A binder to this site on Endonuclease V faced a chemically mixed surface. A strand, a helix and several loops presented backbone groups, hydroxyls and charges side by side with aromatic and aliphatic carbon. Any polar group covered in the complex would give up its water and need a partner in return, while the nonpolar patches had to be matched in shape.

Target sequence: MQVCQRHAWQVTPAEAQAIQRSLAGQVSRKDEVGSLRLVAGVDISSDRASGMAAAAAVVLAYPQMTVVERSVVRQKVDFPYIPGLLSFREAPLILAACEKLDRTPDLILVDGQGVAHPRRLGLASHIGLLLDLPTIGCAKSLLCGTHGPLGDEAGSYAEISDDGEVIGAALRTKQGVRPLYVSVGHKVDLPSAVSWVMACCRGYRMPEPTRLAHLTAGGGLSSGSAANRERQPVGPI

Starting binder, an 80-residue minibinder: NDKEERREFNKQLQKYLEFLLEVTLGDKTIEEVRKIRRKFRAMARKIRKKSNPAQKKSLDFQDRVFEHQYKKAIKFLRKQ

The binder's first helix ran past the target's Ala154, Ala199 and Ser35, while its third helix lay across the strand bearing the target's Tyr157 and reached the helix bearing Ser192. Every swap was made in the binder, on the running best. All structures and effects came from computation, and none from experiment.

## Mutant 1: Phe61Leu

In terms of predicted binding, Phe61Leu was a step backward from the starting design. The phenyl ring, on the third helix, had rested against the target's Tyr157, Ala158, Glu159 and Ala169. With leucine, no reliable bound arrangement emerged, which suggested that a smaller, branched hydrocarbon could not replace the flat ring.

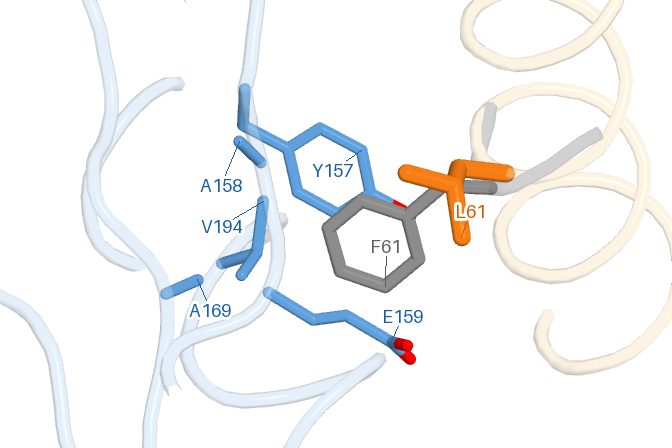
Phe61Leu near the target's Tyr157, Ala158, Glu159 and Ala169, with the old side chain gray, the new one orange and target residues blue. These views use one predicted model apiece and draw its polar contacts as dashes; the text counts only contacts that most of the models share.

## Mutant 2: Gln62Asn

Relative to the running best, Gln62Asn made the modelled interaction much weaker. Gln62 had hydrogen-bonded to the backbone of the target's Gly155 while lying against Tyr157. The mutant could not be placed with confidence. Asparagine keeps the amide but is one methylene shorter, so reach was probably the difficulty.

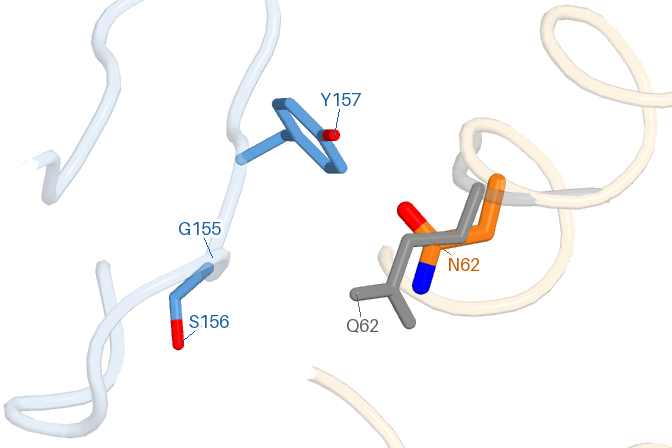
Gln62Asn beside the target's Gly155, Ser156 and Tyr157.

## Mutant 3: Asn10Arg

The prediction was that Asn10Arg greatly weakened binding. From the first helix, Asn10 had fitted against the target's Ala154 and Gly155, hydrogen-bonding to the Ala154 backbone and to Ser156. The mutant's position on the target was uncertain. A long, charged side chain presumably could not fit where a compact amide had served.

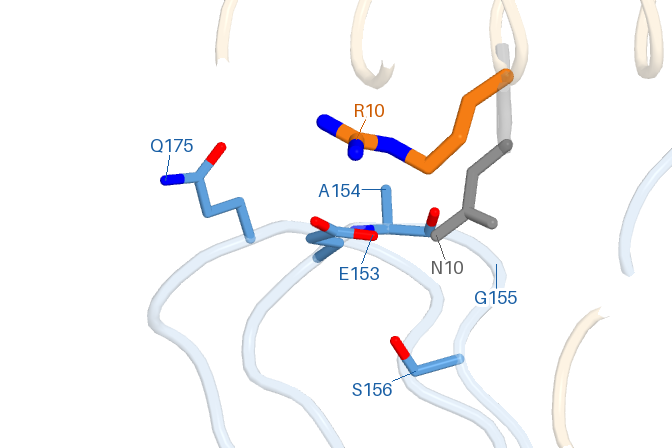
Asn10Arg near the target's Ala154, Gly155 and Ser156.

## Mutant 4: Phe61Arg

For predicted binding, Phe61Arg was a long step backward from the running best. The ring's contacts around the target's Tyr157 and Ala169 gave way to an unresolved complex. Arginine might in principle have paired with the target's Glu159, but a flexible, strongly hydrated cation seemed a poor substitute for a rigid nonpolar ring.

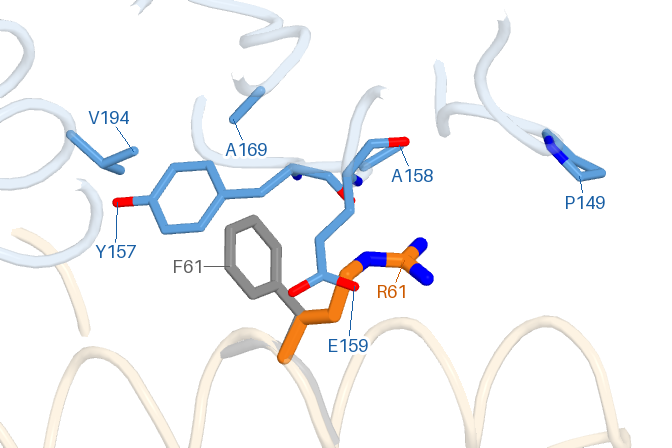
Phe61Arg, overlaid on the earlier design's pose, with the target's Tyr157, Glu159 and Ala169.

## Mutant 5: Arg7Glu and Phe61Tyr

Together, Arg7Glu and Phe61Tyr made the predicted interaction far weaker than that of the running best. Arg7, on the first helix, had hydrogen-bonded to the target's Gln175, and Phe61 had covered the strand. No dependable pose remained. Glutamate may have been repelled by the target's nearby Glu153, or the tyrosine hydroxyl may have lacked room, but the effects could not be separated.

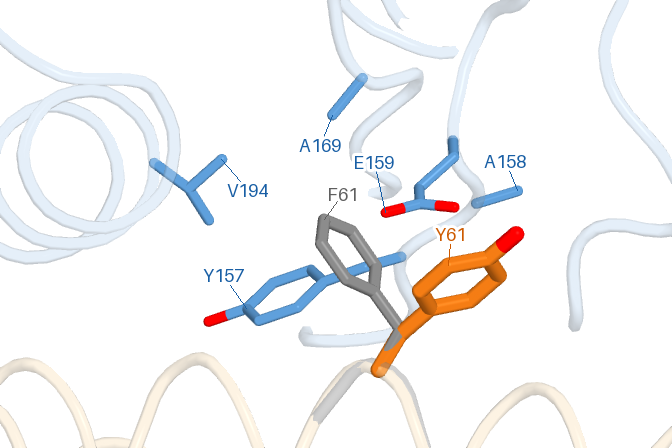
Phe61Tyr, overlaid on the earlier design's pose, with the target's Tyr157, Ala158, Glu159 and Ala169.

## Mutant 6: Leu21Phe

Leu21Phe was expected to weaken binding severely. Leu21, on the first helix, had nestled against Ser195 and Trp196 of the target's helix, and the mutant found no convincing placement. Both residues are hydrophobic, so the likelier problem was the size and shape of the ring.

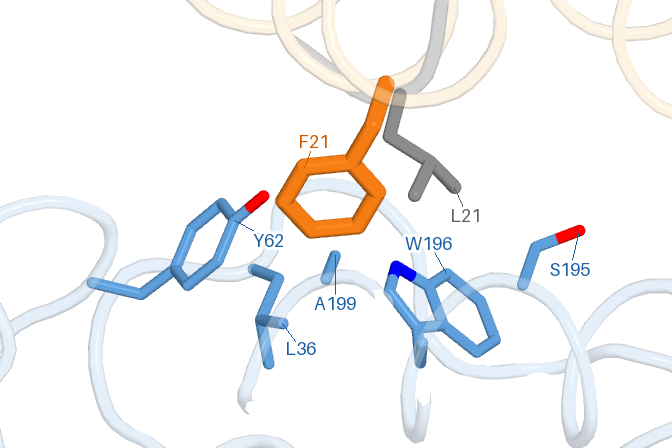
Leu21Phe, overlaid on the earlier design's pose, near the target's Ser195 and Trp196.

## Mutant 7: Glu18Ile

In terms of computed binding, Glu18Ile was neither a gain nor a loss, and it was not kept. Both side chains leaned on the target's Ala199 from the first helix. The contact apparently needed only some aliphatic carbon, which the stem of glutamate supplied about as well as isoleucine.

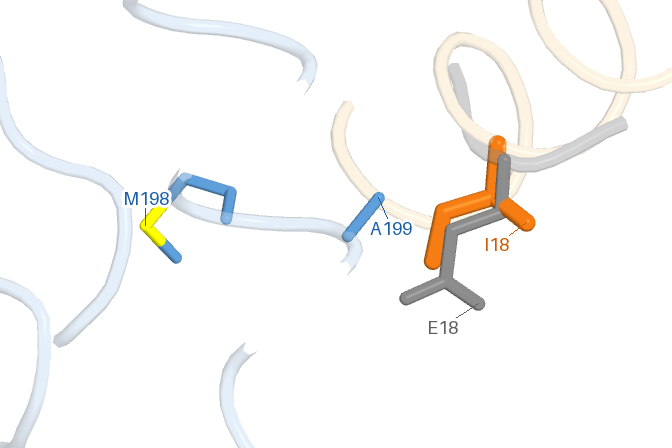
Glu18Ile beside the target's Met198 and Ala199.

## Mutant 8: Arg7Lys and Arg78Lys

Relative to the running best, Arg7Lys with Arg78Lys made the modelled interaction stronger, and both swaps were carried forward. Position 7 lost its hydrogen bond to the target's Gln175, and the lysine merely grazed Gln175 and Glu153. Position 78, late in the third helix, made no lasting contact in either form. The contacts did not explain the gain, and neither swap could be credited alone.

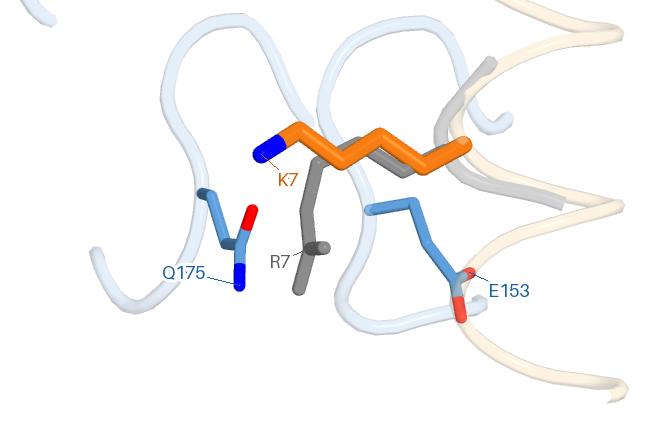
Arg7Lys near the target's Glu153 and Gln175.

## Mutant 9: Glu18Gln and Arg64Asp

The calculations indicated that Glu18Gln with Arg64Asp sharply weakened binding. Glu18 had touched the target's Ala199, and Arg64, on the third helix, had formed a salt bridge with the target's Glu159. The mutant had no well-defined bound position. Since position 18 had tolerated isoleucine, suspicion fell on the aspartate, which would set like charges together, though it was not tested alone.

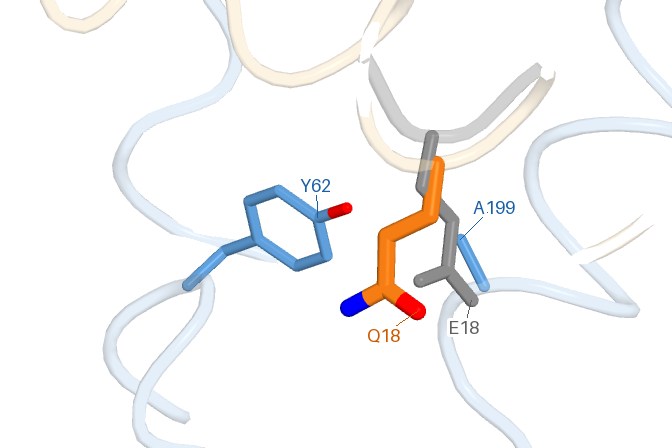
Glu18Gln near the target's Tyr62 and Ala199.

## Mutant 10: Leu13His

For modelled binding, Leu13His was a step down from the running best. Leu13, on the first helix, had made no regular contact with the target, whereas histidine reached the target's Tyr157. The binder's Phe61 gained contact with Val194 and its His68 a hydrogen bond to Ser192. However, Phe61 lost the target's Ala158, Val65 lost Tyr157, and Lys72 no longer packed against Asp31. The new contact seemed to come at the price of unsettling the third helix.

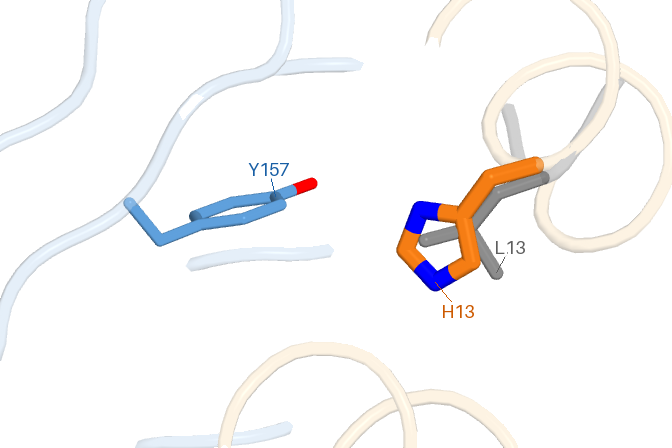
Leu13His beside the target's Tyr157.

## Mutant 11: Lys7Ala and Arg64Pro

Compared with the running best, Lys7Ala with Arg64Pro made the predicted interaction much weaker. The swaps removed the light touch on the target's Glu153 and Gln175 and the cation paired with its Glu159, and no trustworthy pose was left. Proline also lacks the backbone NH that a helix needs, so distortion of the third helix was a plausible, though unisolated, cause.

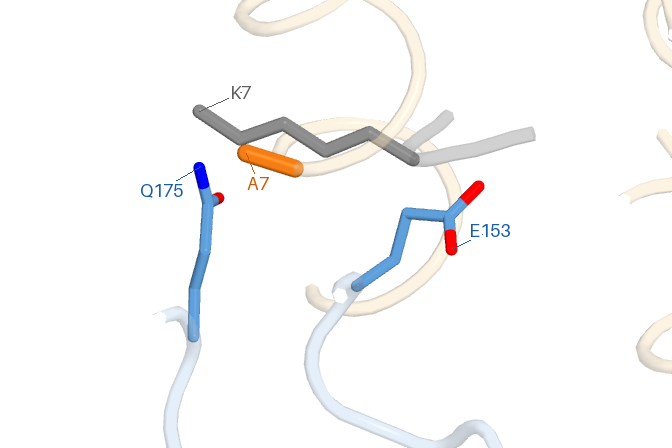
Lys7Ala near the target's Glu153 and Gln175.

## Mutant 12: Ser58Asn

The prediction was that Ser58Asn strengthened binding, and the swap joined the running best. Ser58, on the third helix, had hydrogen-bonded to the backbone of the target's Tyr157. Asparagine preserved that bond and also lay against Ser156, while the binder's Ala54 came into contact with the target's Pro149. A slightly larger polar group probably filled the space better without sacrificing the backbone interaction.

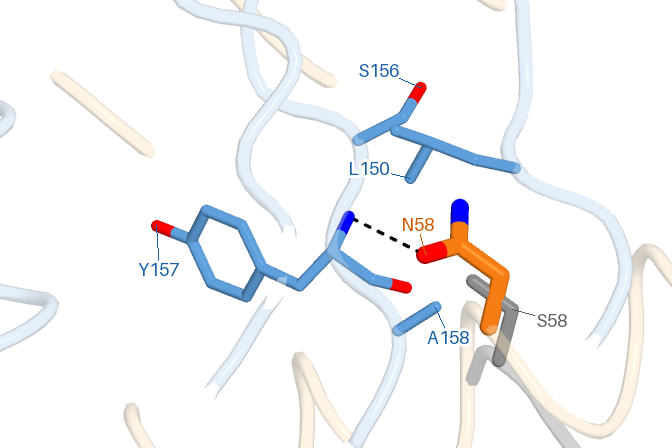
Ser58Asn beside the target's Ser156, Tyr157 and Ala158.

## Mutant 13: Gln69Glu

In terms of predicted binding, Gln69Glu was a setback from the running best. Gln69, on the third helix, had hydrogen-bonded to the target's Ser192 and rested on Ser195. Glutamate still rested on Ser195 but moved its hydrogen bond there, while the binder's His68 picked up Ser192. With the shape nearly unchanged, the loss may have reflected the cost of stripping water from a carboxylate that had only a neutral partner.

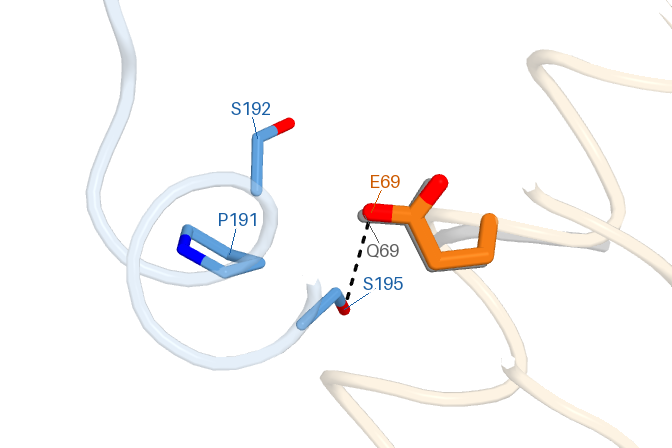
Gln69Glu near the target's Pro191, Ser192 and Ser195.

## Mutant 14: Leu25Phe and Val65Trp

Relative to the running best, Leu25Phe with Val65Trp made the computed interaction far weaker. Leu25, on the first helix, had lain against the target's Ser35 and Arg37, and Val65, on the third, against its Tyr157 and Pro191. The mutant did not settle into a credible complex. Both swaps added bulk at occupied sites, so crowding by either or both was a reasonable inference.

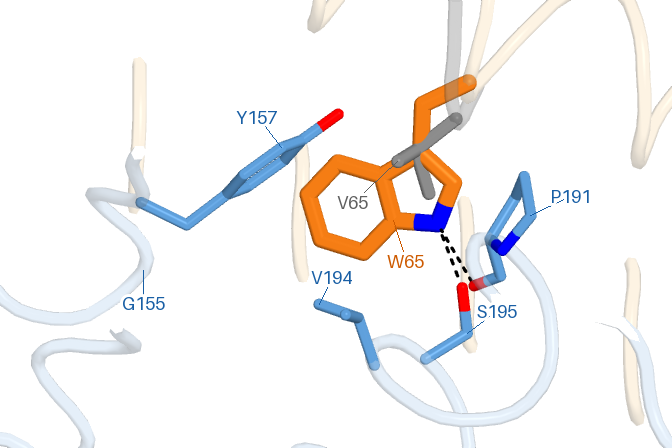
Val65Trp among the target's Tyr157, Pro191, Val194 and Ser195.

## Mutant 15: Gln14Val

Gln14Val was expected to weaken binding. From the first helix, Gln14 had both touched the target's Met198 and hydrogen-bonded to its backbone. Valine kept the touch but could not make the bond. That loss, perhaps together with valine's shorter reach and lower helix propensity, could account for the result.

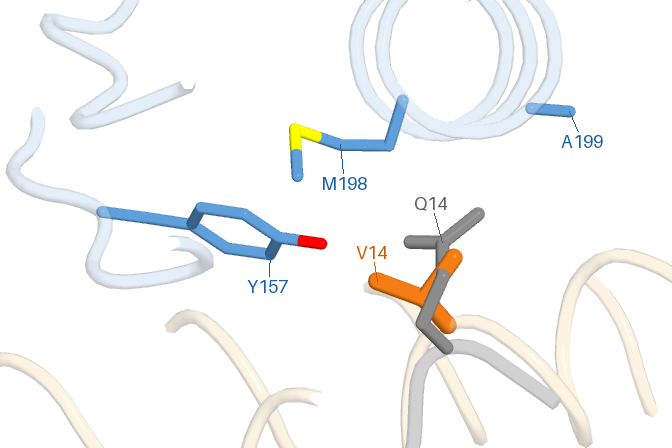
Gln14Val near the target's Met198 and Ala199.

## Mutant 16: Phe61Ile

For modelled binding, Phe61Ile was a large step backward from the running best. Without the ring against the target's Tyr157, Ala158, Glu159 and Ala169, the binder again had no secure placement. As with leucine, hydrophobicity alone seemed insufficient, and branching close to the backbone may have worsened the fit.

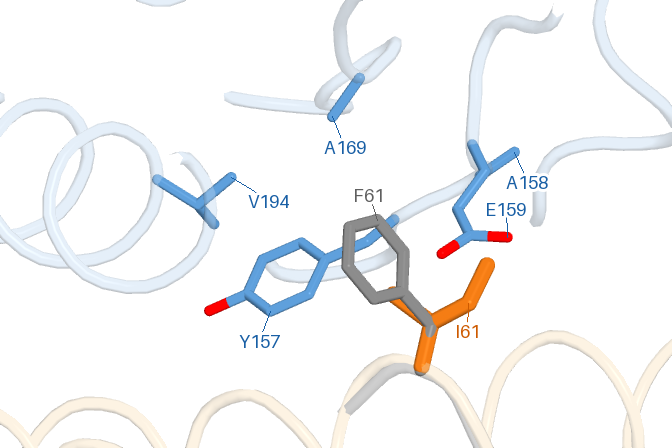
Phe61Ile, overlaid on the earlier design's pose, with the target's Tyr157, Ala158, Glu159 and Ala169.

## Mutant 17: Glu22Asn

Relative to the running best, Glu22Asn made the predicted interaction stronger, and it was kept. Both residues, on the first helix, hydrogen-bonded to the target's Tyr62 and lay against it, so the contacts alone did not explain the gain. A neutral amide may have made the same bond at a lower cost in lost hydration.

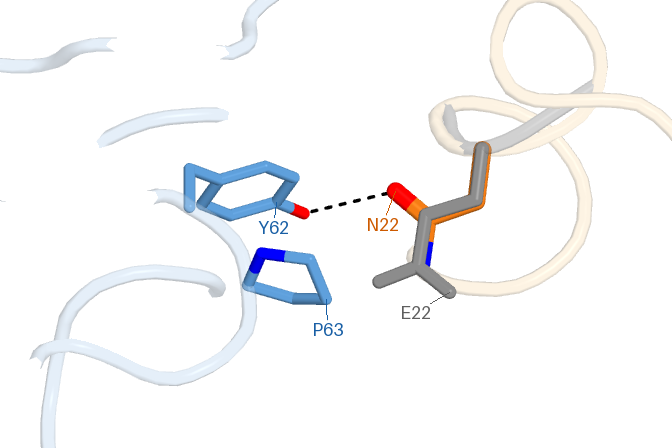
Glu22Asn beside the target's Tyr62 and Pro63.

## Mutant 18: Lys39Gln

The calculations suggested that Lys39Gln left binding essentially unchanged, and it was not adopted. Position 39 lay on the second helix, where neither residue had persistent contact with the target. Removing a charge away from the interface apparently mattered little.

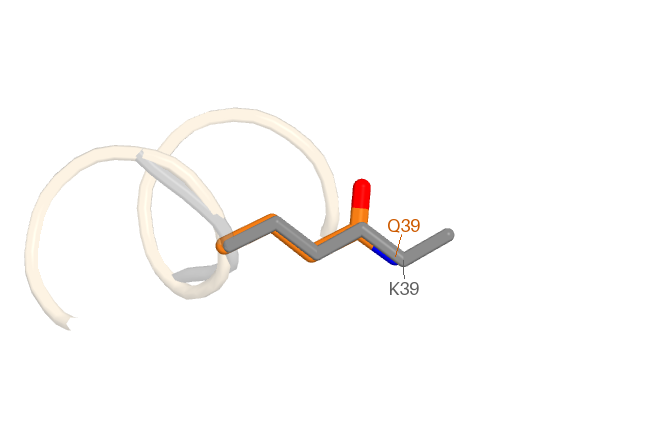
Lys39Gln, with no target residue close enough to be drawn.

## What the site asked of a binder

The best design overall was mutant 17, which carried Arg7Lys, Glu22Asn, Ser58Asn and Arg78Lys and was predicted to bind far better than the starting design.

Final sequence: NDKEERKEFNKQLQKYLEFLLNVTLGDKTIEEVRKIRRKFRAMARKIRKKSNPAQKKNLDFQDRVFEHQYKKAIKFLKKQ

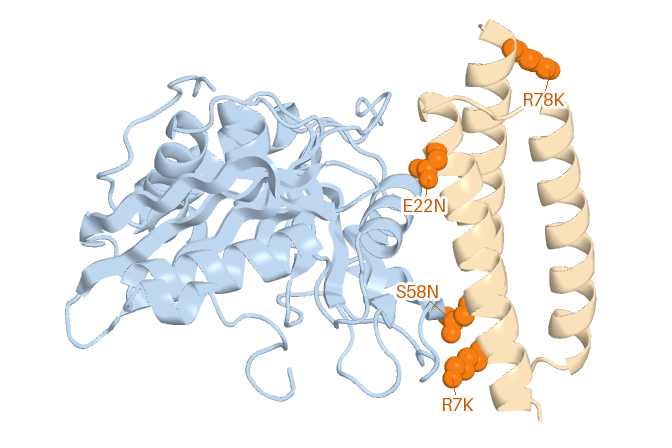
The whole final complex, with the target pale blue, the binder pale orange and the side chains that differ from the start as orange spheres.

The final interface was modelled with confidence, although some details had shifted. The binder's Asn58 now hydrogen-bonded to the backbone of the target's Pro149, Gln14 touched Met198 without its earlier bond, and Arg6 and Lys7 both lay against the target's Glu153.

The predictions favored nonpolar side chains of particular shapes: phenylalanine at binder position 61 over the target's strand, and leucine at 21 against Ser195 and Trp196. Around these they favored neutral amides of suitable length, with asparagine at binder positions 10, 22 and 58 and glutamine at 14, 62 and 69. The binder's Leu25, Val65 and Arg64, the last paired with the target's Glu159, appeared worth keeping, though each was changed only alongside another swap. Its Thr24, His68 and Lys72 also made contacts but were never varied, while positions 18 and 39 each tolerated a different side chain.

The predictions argued against replacing the phenyl ring at binder position 61, shortening the amide at 62, adding bulk at 10 or 21, introducing histidine at 13, or placing glutamate at 69. Less certainly, they also disfavored large rings at 25 and 65, and an acid or a proline at 64.